# Side-chain choices in a minibinder for a fungal protein

The target was a fungal N-terminal domain-containing protein from Pleosporales, possibly a single domain of it. Its site was a helical surface where exposed leucines lay alongside arginines and small polar residues.

Target sequence: MDPLSVTASILTLITVAGSILQQLENVKSRLDAQSELLNIMNTVTDLQATLIVVRDEDDALRNSTIPAARLAYETLPNTIGRLQKRLDEVVDFAHAHLLRNGKGLSHLGLSARRKKQLVDIRDSISDAHRNLQLVLLSANLLAYSNHYLVFQPVRKLITS

Starting minibinder, 82 residues: PKPLNDSERERALEFLRVVLMIDPDDPEDGKRKLRRGAEELFAGDDDIDGEYERRIDDAIETPDLAEAQKRVLFVLAEMLNA

The two are predicted to dock like this:
């Protein structure tokens, strides 16, 4: 994946995350899975915030003169691919079970199996998000040899 | 702390790539990749400080994969920044 493709992919993921949040907010109050939906929405919100930080650092990381920092940037396509897959799973789930499963009644019940799917999808997004945070952590640790860090998500990761 | 020579540095960079590309959905494979990466990093006839090897070995034994990756990453960054 070339550098322009990475940049475009980050922007696309930010947009898709926003669309997911809007769609889930629209159905959250009508379903008996409010905690599961809130957990996914919080996870996607946190992911979107991290993606925005990556967008803002994209040019500096891509053009770093430090080989280790460039190497960390070069691993981004791998992480982007996983994130896209997981966000697509949310979109597909919403299409199949949240937005098109109406029967004319205002109350929609999700089976235990579907609630478990929501938990599994949320966990997969969280895992992929942690990978993105590790890439950012490595790029910042390797690009800056002193004790001040540029990224707030990296500071959280170091202190947690 | 002693800076890495070019050969040591290249092996450390390759291990960094392995750590960052681990699939979080396959923890057993992730742990195997961490162990193999450590073996390859420290297999040379190099003069790498043995304390780094001990710290990486300890980090890899962390049960949670993402935490193991993070702990390995901190040691690798220290080595590469030395």
């Amino acid at each position: 994946m070339d550098p322009l493709s990475v940049t475009a992919s980050i922007l696309t993921l930010i947009t898709v995350a926003g669309s997911i949040l809007q769609q889930l907010e629209n159905v959250k109050s009508r379903l008996d899975a409010q905690s599961e939906l809130l957990n996914i929405m919080n996870t996607v919100t946190d992911l979107q915030a991290t993606l925005i930080v990556v967008r803002d650092e994209d040019d500096a990381l891509r053009n770093s003169t430090i080989p280790a920092a460039r190497l960390a940037y070069e691993t981004l396509p791998n992480t982007i691919g996983r994130l896209q897959k997981r966000l697509d799973e949310v979109v597909d789930f919403a299409h199949a079970h949240l937005l098109r499963n109406g029967k004319g009644l205002s109350h929609l019940g999700l089976s235990a199996r579907r609630k478990k799917q929501l938990v599994d999808i949320r966990d997969s997004i969280s895992d992929a998000h942690r990978n993105l945070q590790l890439v950012l952590l490595s790029a910042n640790l390797l690009a800056y040899s002193n004790h001040y860090l540029v990224f707030q998500p990296v500071r959280k990761l170091i202190t947690s | 702390p002693k800076p890495l020579n070019d050969s040591e540095r290249e092996r450390a960079l390759e291990f960094l790539r392995v750590v960052l590309m681990i699939d979080p959905d396959d923890p057993e494979d992730g742990k195997r990749k961490l162990r193999r990466g450590a073996e390859e990093l420290f297999a040379g006839d190099d003069d790498i400080d043995g304390e780094y090897e001990r710290r990486i070995d300890d980090a890899i034994e962390t049960p949670d994969l993402a935490e193991a990756q993070k702990r390995v990453l901190f040691v690798l960054a220290e080595m590469l920044n030395a």

Binder helix 1 lay against target Ala68, Leu71 and Thr75, while helix 4 covered target Leu134, Leu137 and Leu141. Aspartates in the binder's loops formed salt bridges with target Arg82, Arg86 and Arg130.

All structures and binding effects here were computed, not measured. Each design was made from the running best, initially the starting binder, and compared with it. Substitutions always refer to the binder.

## 1. L20T, P24Y, L73Y

Here L20T, P24Y and L73Y sharply lowered predicted binding. Binder Leu20 had nestled among target Ala72, Thr75, Val135 and Ser138. Pro24 had met target Arg82 and Asp127, and Leu73 target Leu134 and Ser138. The variant could not be placed reliably. Exchanging the leucines for a short polar residue and a bulky ring may have spoiled the fit, but no substitution was isolated.

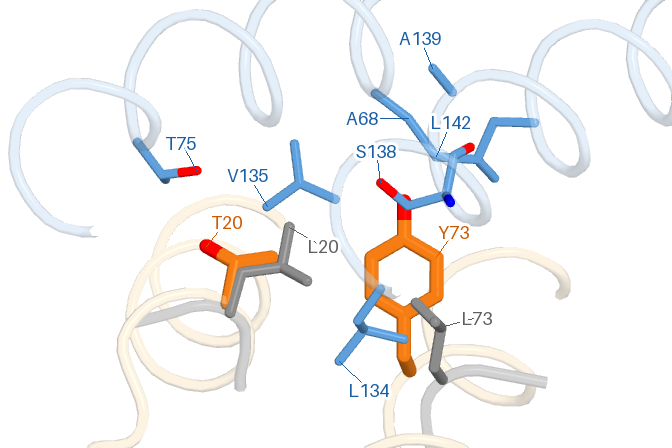
L20T and L73Y, with old side chains gray, new ones orange and target residues, including Thr75, Leu134 and Ser138, blue. Throughout, dashed lines are the polar contacts of just the one model drawn; the description keeps to bonds found in a majority of the models.

## 2. N81L

For this binder, N81L was predicted to hinder binding. Binder Asn81, at the end of helix 4, had hydrogen-bonded to the backbone of target Leu141. Leucine instead rested against target Leu141, Leu142 and Ser145, while binder Phe74 lost touch with Leu141. The added nonpolar contact apparently did not repay those losses.

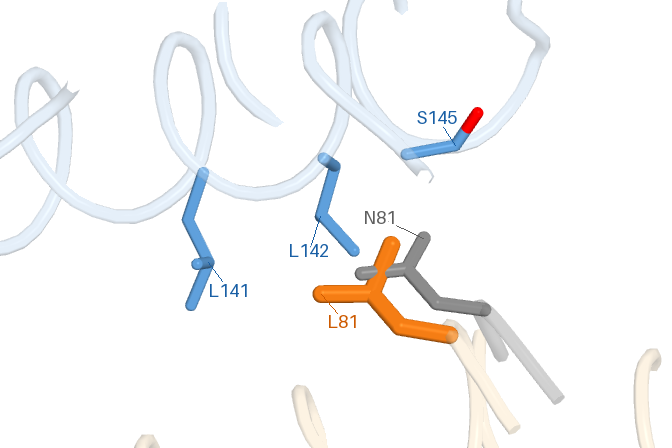
N81L beside target Leu141, Leu142 and Ser145.

## 3. I22A

Carrying I22A, the binder was essentially unchanged in predicted binding, and the substitution was not kept. Ile22, in the loop after binder helix 1, had only grazed target Arg82 and Asn131; alanine grazed Arg82 alone. Among other shifts, the backbone of binder Leu20 gained a hydrogen bond to target Asn131. The isoleucine side chain seemed dispensable.

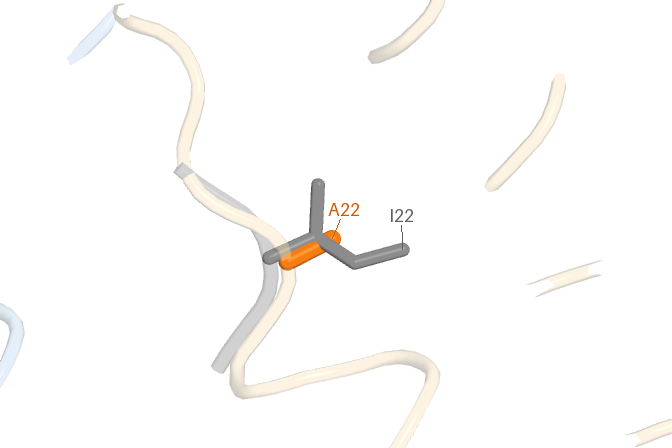
I22A, with no target residue near enough to draw.

## 4. L20M, I22Y, D23Q

On this target, L20M, I22Y and D23Q brought a large predicted impairment. No dependable pose emerged, so the new contacts were unknown. Glutamine lacked the charge that had paired binder Asp23 with target Arg82, and flexible methionine replaced the closely surrounded Leu20. Either change, or the tyrosine in the loop, could have contributed.

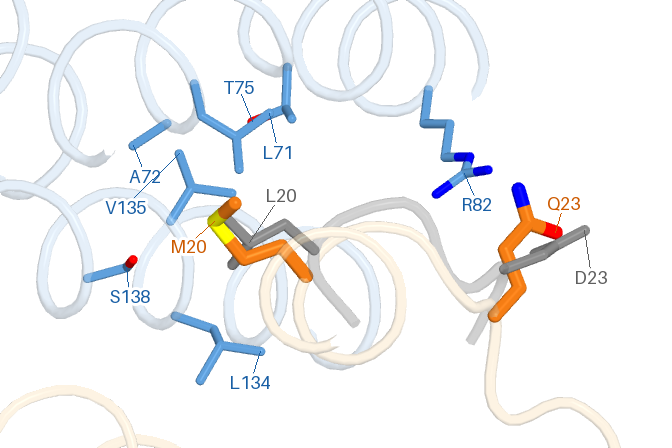
L20M and D23Q among target residues including Thr75, Arg82 and Val135.

## 5. R17M

With R17M, the binder was expected to bind more weakly than the running best. Methionine preserved this helix 1 position's contact with target Leu71 and added Thr75, but binder Leu16 came away from Leu71. Arginine, with a nonpolar stem and a charged tip, may have better suited a spot near the acidic target Glu74.

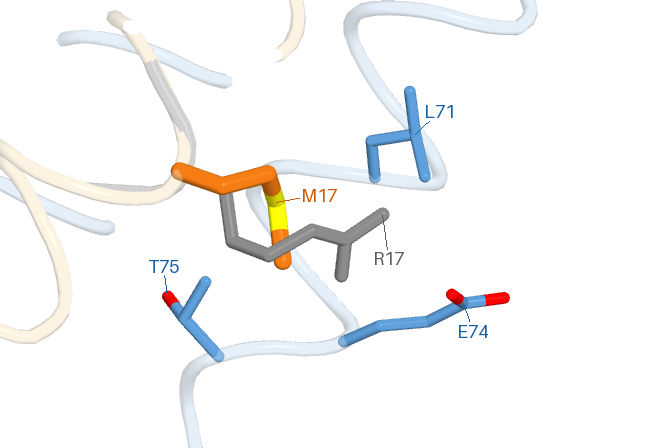
R17M beside target Leu71, Glu74 and Thr75.

## 6. I22T

Here I22T lowered predicted binding. Like isoleucine, threonine only brushed target Arg82 and Asn131. The backbone of binder Leu20 gained a hydrogen bond to Asn131, but binder Leu13 lost target Leu71 and binder Lys70 lost target Leu134. Since alanine had been tolerated, the hydroxyl group was a likelier cause than the reduced size.

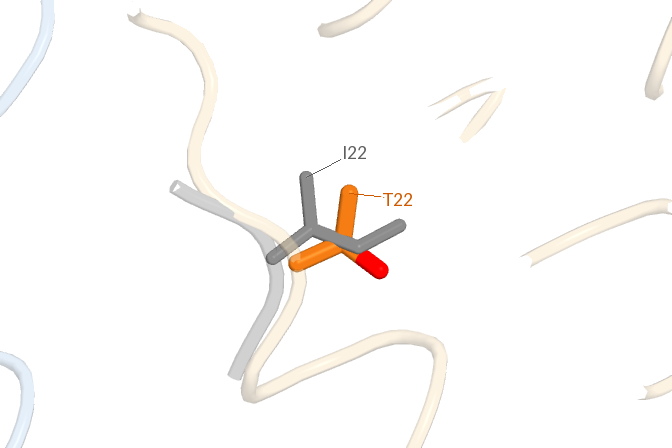
I22T, with no target residue within drawing range.

## 7. I22Y

For this binder, I22Y greatly hindered modelled binding. Tyrosine made the same glancing contacts with target Arg82 and Asn131, and binder Lys70 slipped off target Leu134. These differences did not explain so large a drop; perhaps the loop could not accommodate a bulky, polar ring. This substitution alone might have accounted for the outcome of design 4.

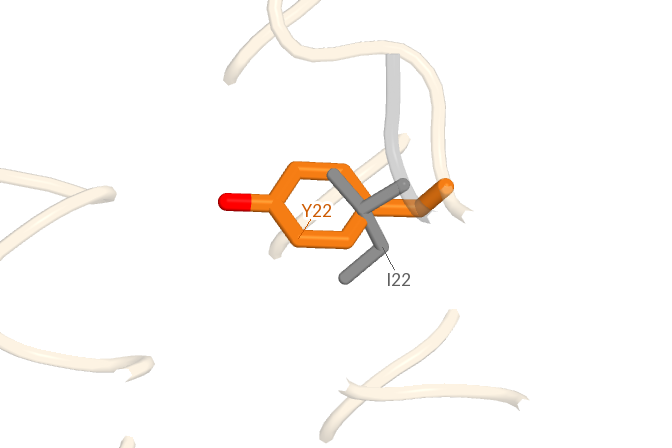
I22Y, with no target residue close enough to appear.

## 8. L16I, I22Q, D25P

Carrying L16I, I22Q and D25P, the binder was severely impaired in predicted binding. Binder Ile16 still touched target Leu71, and Gln22 made a backbone hydrogen bond to target Arg82. However, proline removed the salt bridge from binder Asp25 to target Arg86. Binder Pro24 also left target Arg82 and Asp127, and binder Asp64 lost target Arg130. Consecutive prolines may have reshaped the loop, although the substitutions' effects could not be separated.

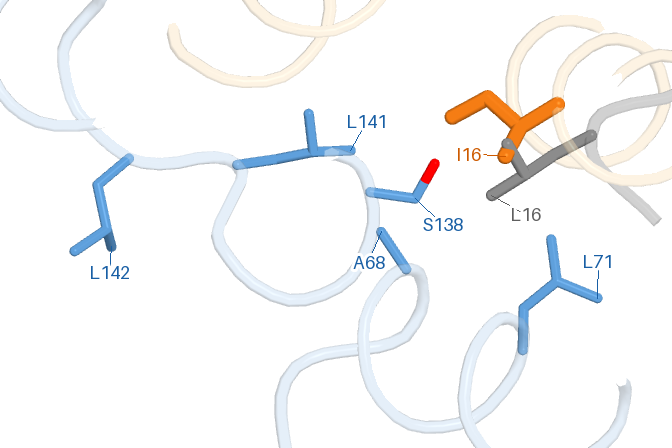
L16I with target Ala68, Leu71, Ser138, Leu141 and Leu142.

## 9. L13F, D23N, D64N

The prediction for L13F, D23N and D64N on the target was an impairment. In binder helix 1, Phe13 touched target Pro67 and Ala68, where leucine had touched Ala68 and Leu71. Binder Asn23 held target Arg82 by a hydrogen bond in place of a salt bridge, and Asn64 let go of target Arg130. The lost charge pairing plausibly outweighed a new salt bridge from binder Arg17 to target Glu74, though the phenylalanine may also have mattered.

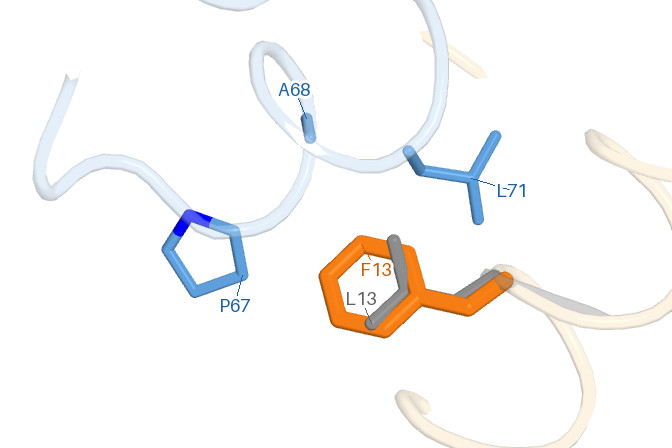
L13F beside target Pro67, Ala68 and Leu71.

## 10. L13V, L20K, M21L

Evaluated with L13V, L20K and M21L, the binder was predicted to bind far more weakly than the running best. All three lay in helix 1, where Met21 had leaned on target Thr75 and Asn78, and the variant found no convincing placement. Burying lysine's charge near target Val135 would probably be costly. Every design that altered binder Leu20 had lost its pose, though each carried other substitutions too.

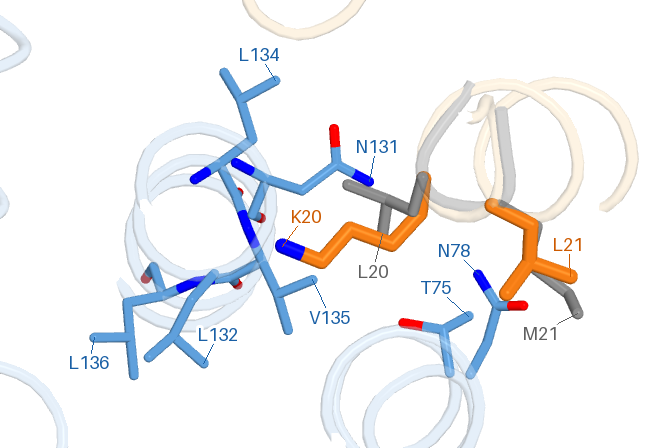
L20K and M21L, with the variant laid onto the earlier design's pose, near target residues including Thr75, Asn78 and Val135.

## 11. A66F

Here A66F raised predicted binding, and this design became the running best. Ala66, early in binder helix 4, had touched only target Arg130; phenylalanine reached target Leu134 as well. A broad ring can cover both an arginine's stem and a neighbouring leucine, which likely explained the gain. It came even though binder Asp64 lost its salt bridge to Arg130 and binder Lys70 its contact with Leu134.

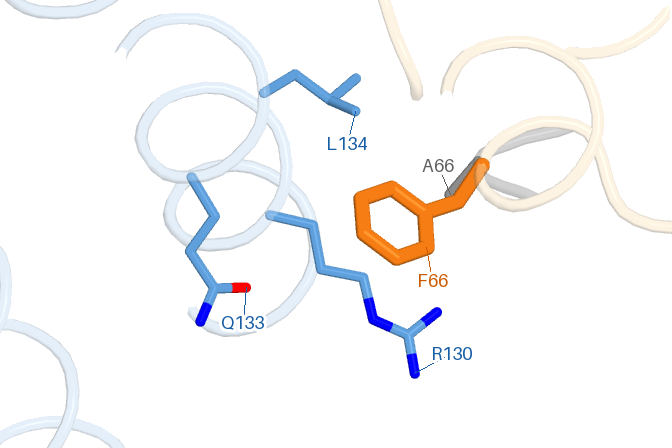
A66F beside target Arg130, Gln133 and Leu134.

## 12. K70L

For this binder, now bearing Phe66, K70L was computed to be roughly binding-neutral and was not kept. Lys70 in helix 4 had lain against target Leu137, whereas leucine met target Leu134 and Ile158. Binder Leu73 moved the opposite way, from Leu134 to Leu137. The nonpolar contact seemed mostly to have been redistributed.

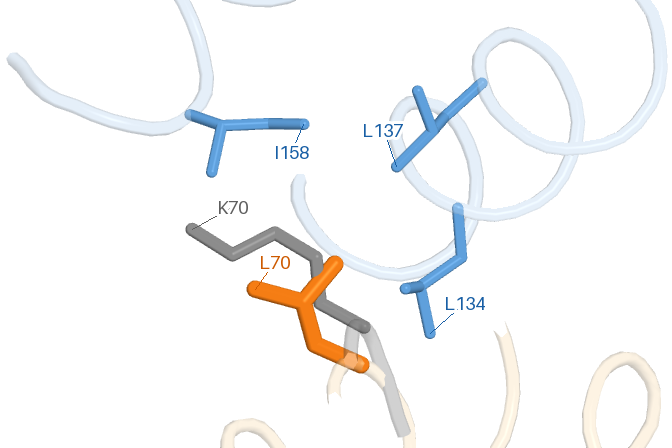
K70L with target Leu134, Leu137 and Ile158.

## 13. E39R

Carrying E39R, the binder was about level with the running best in predicted binding and did not replace it. Neither glutamate nor arginine at this helix 2 position made lasting contact with the target, which probably explained why a charge reversal mattered so little. Binder Leu73 picked up target Leu137 without evident benefit.

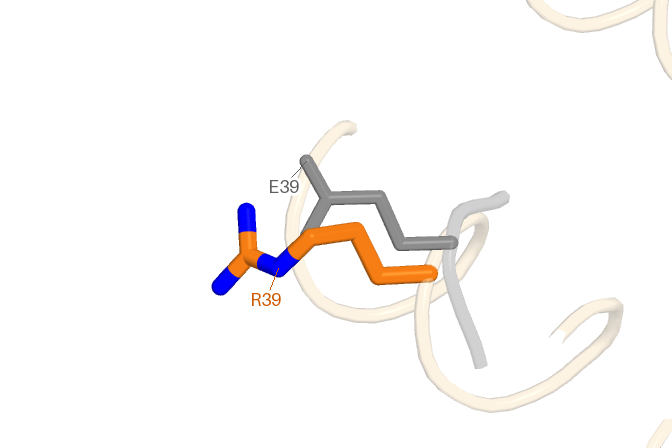
E39R, with no target residue near enough to show.

## 14. L16A, R17F, F66Y

On the target, L16A, R17F and F66Y amounted to a modelled impairment. Shortening binder Leu16 removed its contact with target Leu71, while Phe17 kept Leu71 and added target Thr75. Binder Tyr66 retained phenylalanine's partners, but binder Ile22 lost the backbone hydrogen bond to target Asn131 that it made in the running best. As in design 5, a nonpolar residue 17 accompanied a loss of contact at position 16, suggesting that the cost lay in helix 1, though this was not isolated.

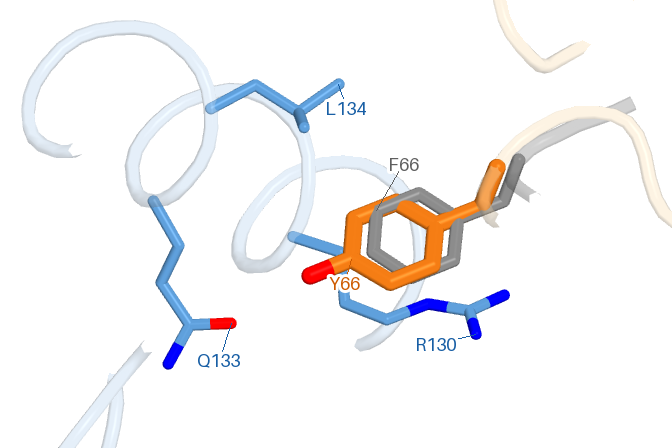
F66Y beside target Arg130, Gln133 and Leu134.

## 15. I22A, E39R, I56V

With I22A, E39R and I56V, the binder was expected to bind about as strongly as the running best, which stayed in place. Binder residue 22 exchanged its backbone hydrogen bond to target Asn131 for a faint touch. Positions 39 and 56, in helices 2 and 3, remained off the interface. New contacts from binder Leu13 to target Pro67 and from binder Leu16 to target Ala68 may have compensated.

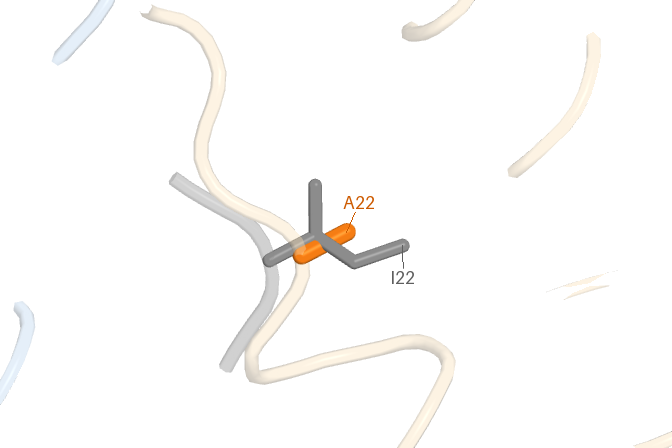
I22A, with no target residue in drawing range.

## 16. A77N

Here A77N lowered computed binding. Asparagine touched target Leu141, as alanine had, but binder Asn81, a turn further along helix 4, lost its hydrogen bond to the Leu141 backbone. A larger, polar side chain probably sat poorly against leucine and disturbed the end of the helix. The same bond had disappeared in design 2.

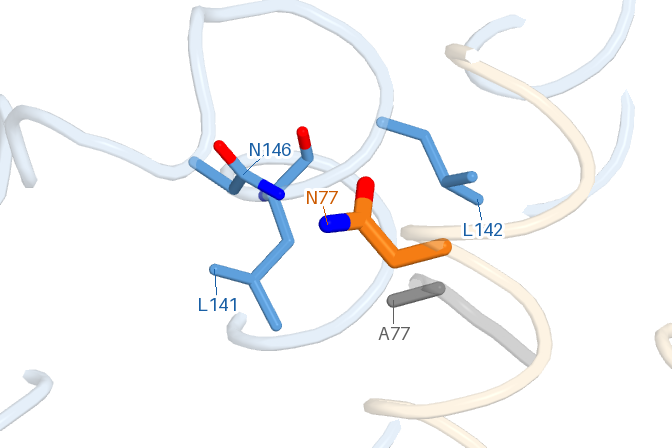
A77N with target Leu141, Leu142 and Asn146.

## 17. F15L, I22A, K70L

For this binder, F15L, I22A and K70L together helped predicted binding, and all were carried into the new running best. Binder Ala22 made backbone hydrogen bonds to target Arg82 as well as Asn131, and binder Met21 gained one to Arg82, although Pro24 lost a contact with Asn131. Binder residue 70 moved from target Leu137 to Leu134 as binder Leu73 did the reverse. Position 15 in helix 1 had no stable target contact before or after.

The loop may have settled more snugly against the target. Yet I22A and K70L had each been neutral, and F15L was never tested alone, so the gain could be credited only to the combination.

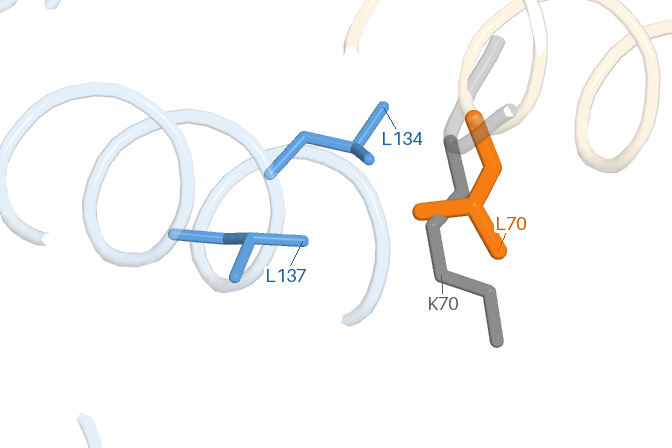
K70L beside target Leu134 and Leu137.

## 18. R17W, P24Y, Q69Y

Carrying R17W, P24Y and Q69Y, the binder was heavily impaired in predicted binding. In the running best, binder Arg17 had touched target Leu71 and formed a salt bridge with Glu74; tryptophan met only target Thr75. Binder Tyr24 gave up target Arg82 and Asp127 and merely skimmed Asn131, while Tyr69 stayed on target Leu134. Binder Met21 lost its hydrogen bond to Arg82, Asp23 its packing there, and Leu20 its contact with target Ser138. The large rings may jointly have unseated helix 1 and its loop.

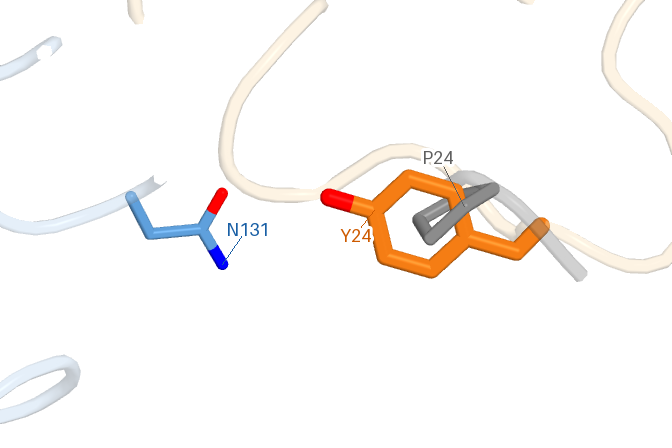
P24Y near target Asn131, with the old binder laid onto the new pose.

## What the target wanted from a binder

The overall best was design 17, which carried F15L, I22A, A66F and K70L. It was predicted to bind far better than the starting binder, with a confidently modelled interface.

Final sequence: PKPLNDSERERALELLRVVLMADPDDPEDGKRKLRRGAEELFAGDDDIDGEYERRIDDAIETPDLFEAQLRVLFVLAEMLNA

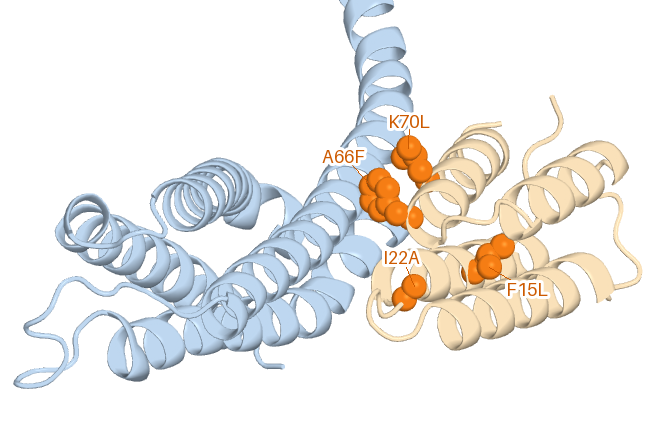
The whole final complex, with the target pale blue, the binder pale orange and side chains that differ from the start as orange spheres.

The predictions favored a largely nonpolar face built from two binder helices. In helix 1, Leu13 and Leu16 covered target Ala68 and Leu71, Leu20 sat between target Thr75 and Val135, and Arg17 supplied a positive charge beside target Glu74. In helix 4, an aromatic ring at position 66, against target Arg130 and Leu134, was the only gain traced to a single substitution. Binder Leu70, Leu73, Phe74, a small Ala77 and Leu80 followed the target's row of leucines, and Asn81 hydrogen-bonded to the backbone of target Leu141.

In the binder's loop, the predictions favored alanine or isoleucine at 22, proline at 24, and aspartates at 23 and 25 facing target Arg82 and Arg86, although positions 23 to 25 were changed only in combinations.

They disfavored polar or aromatic residues at binder position 22, methionine at 17, asparagine at 77 and leucine at 81. Combinations that replaced Leu20, neutralized the interface aspartates or put tyrosine at 24 also fared poorly.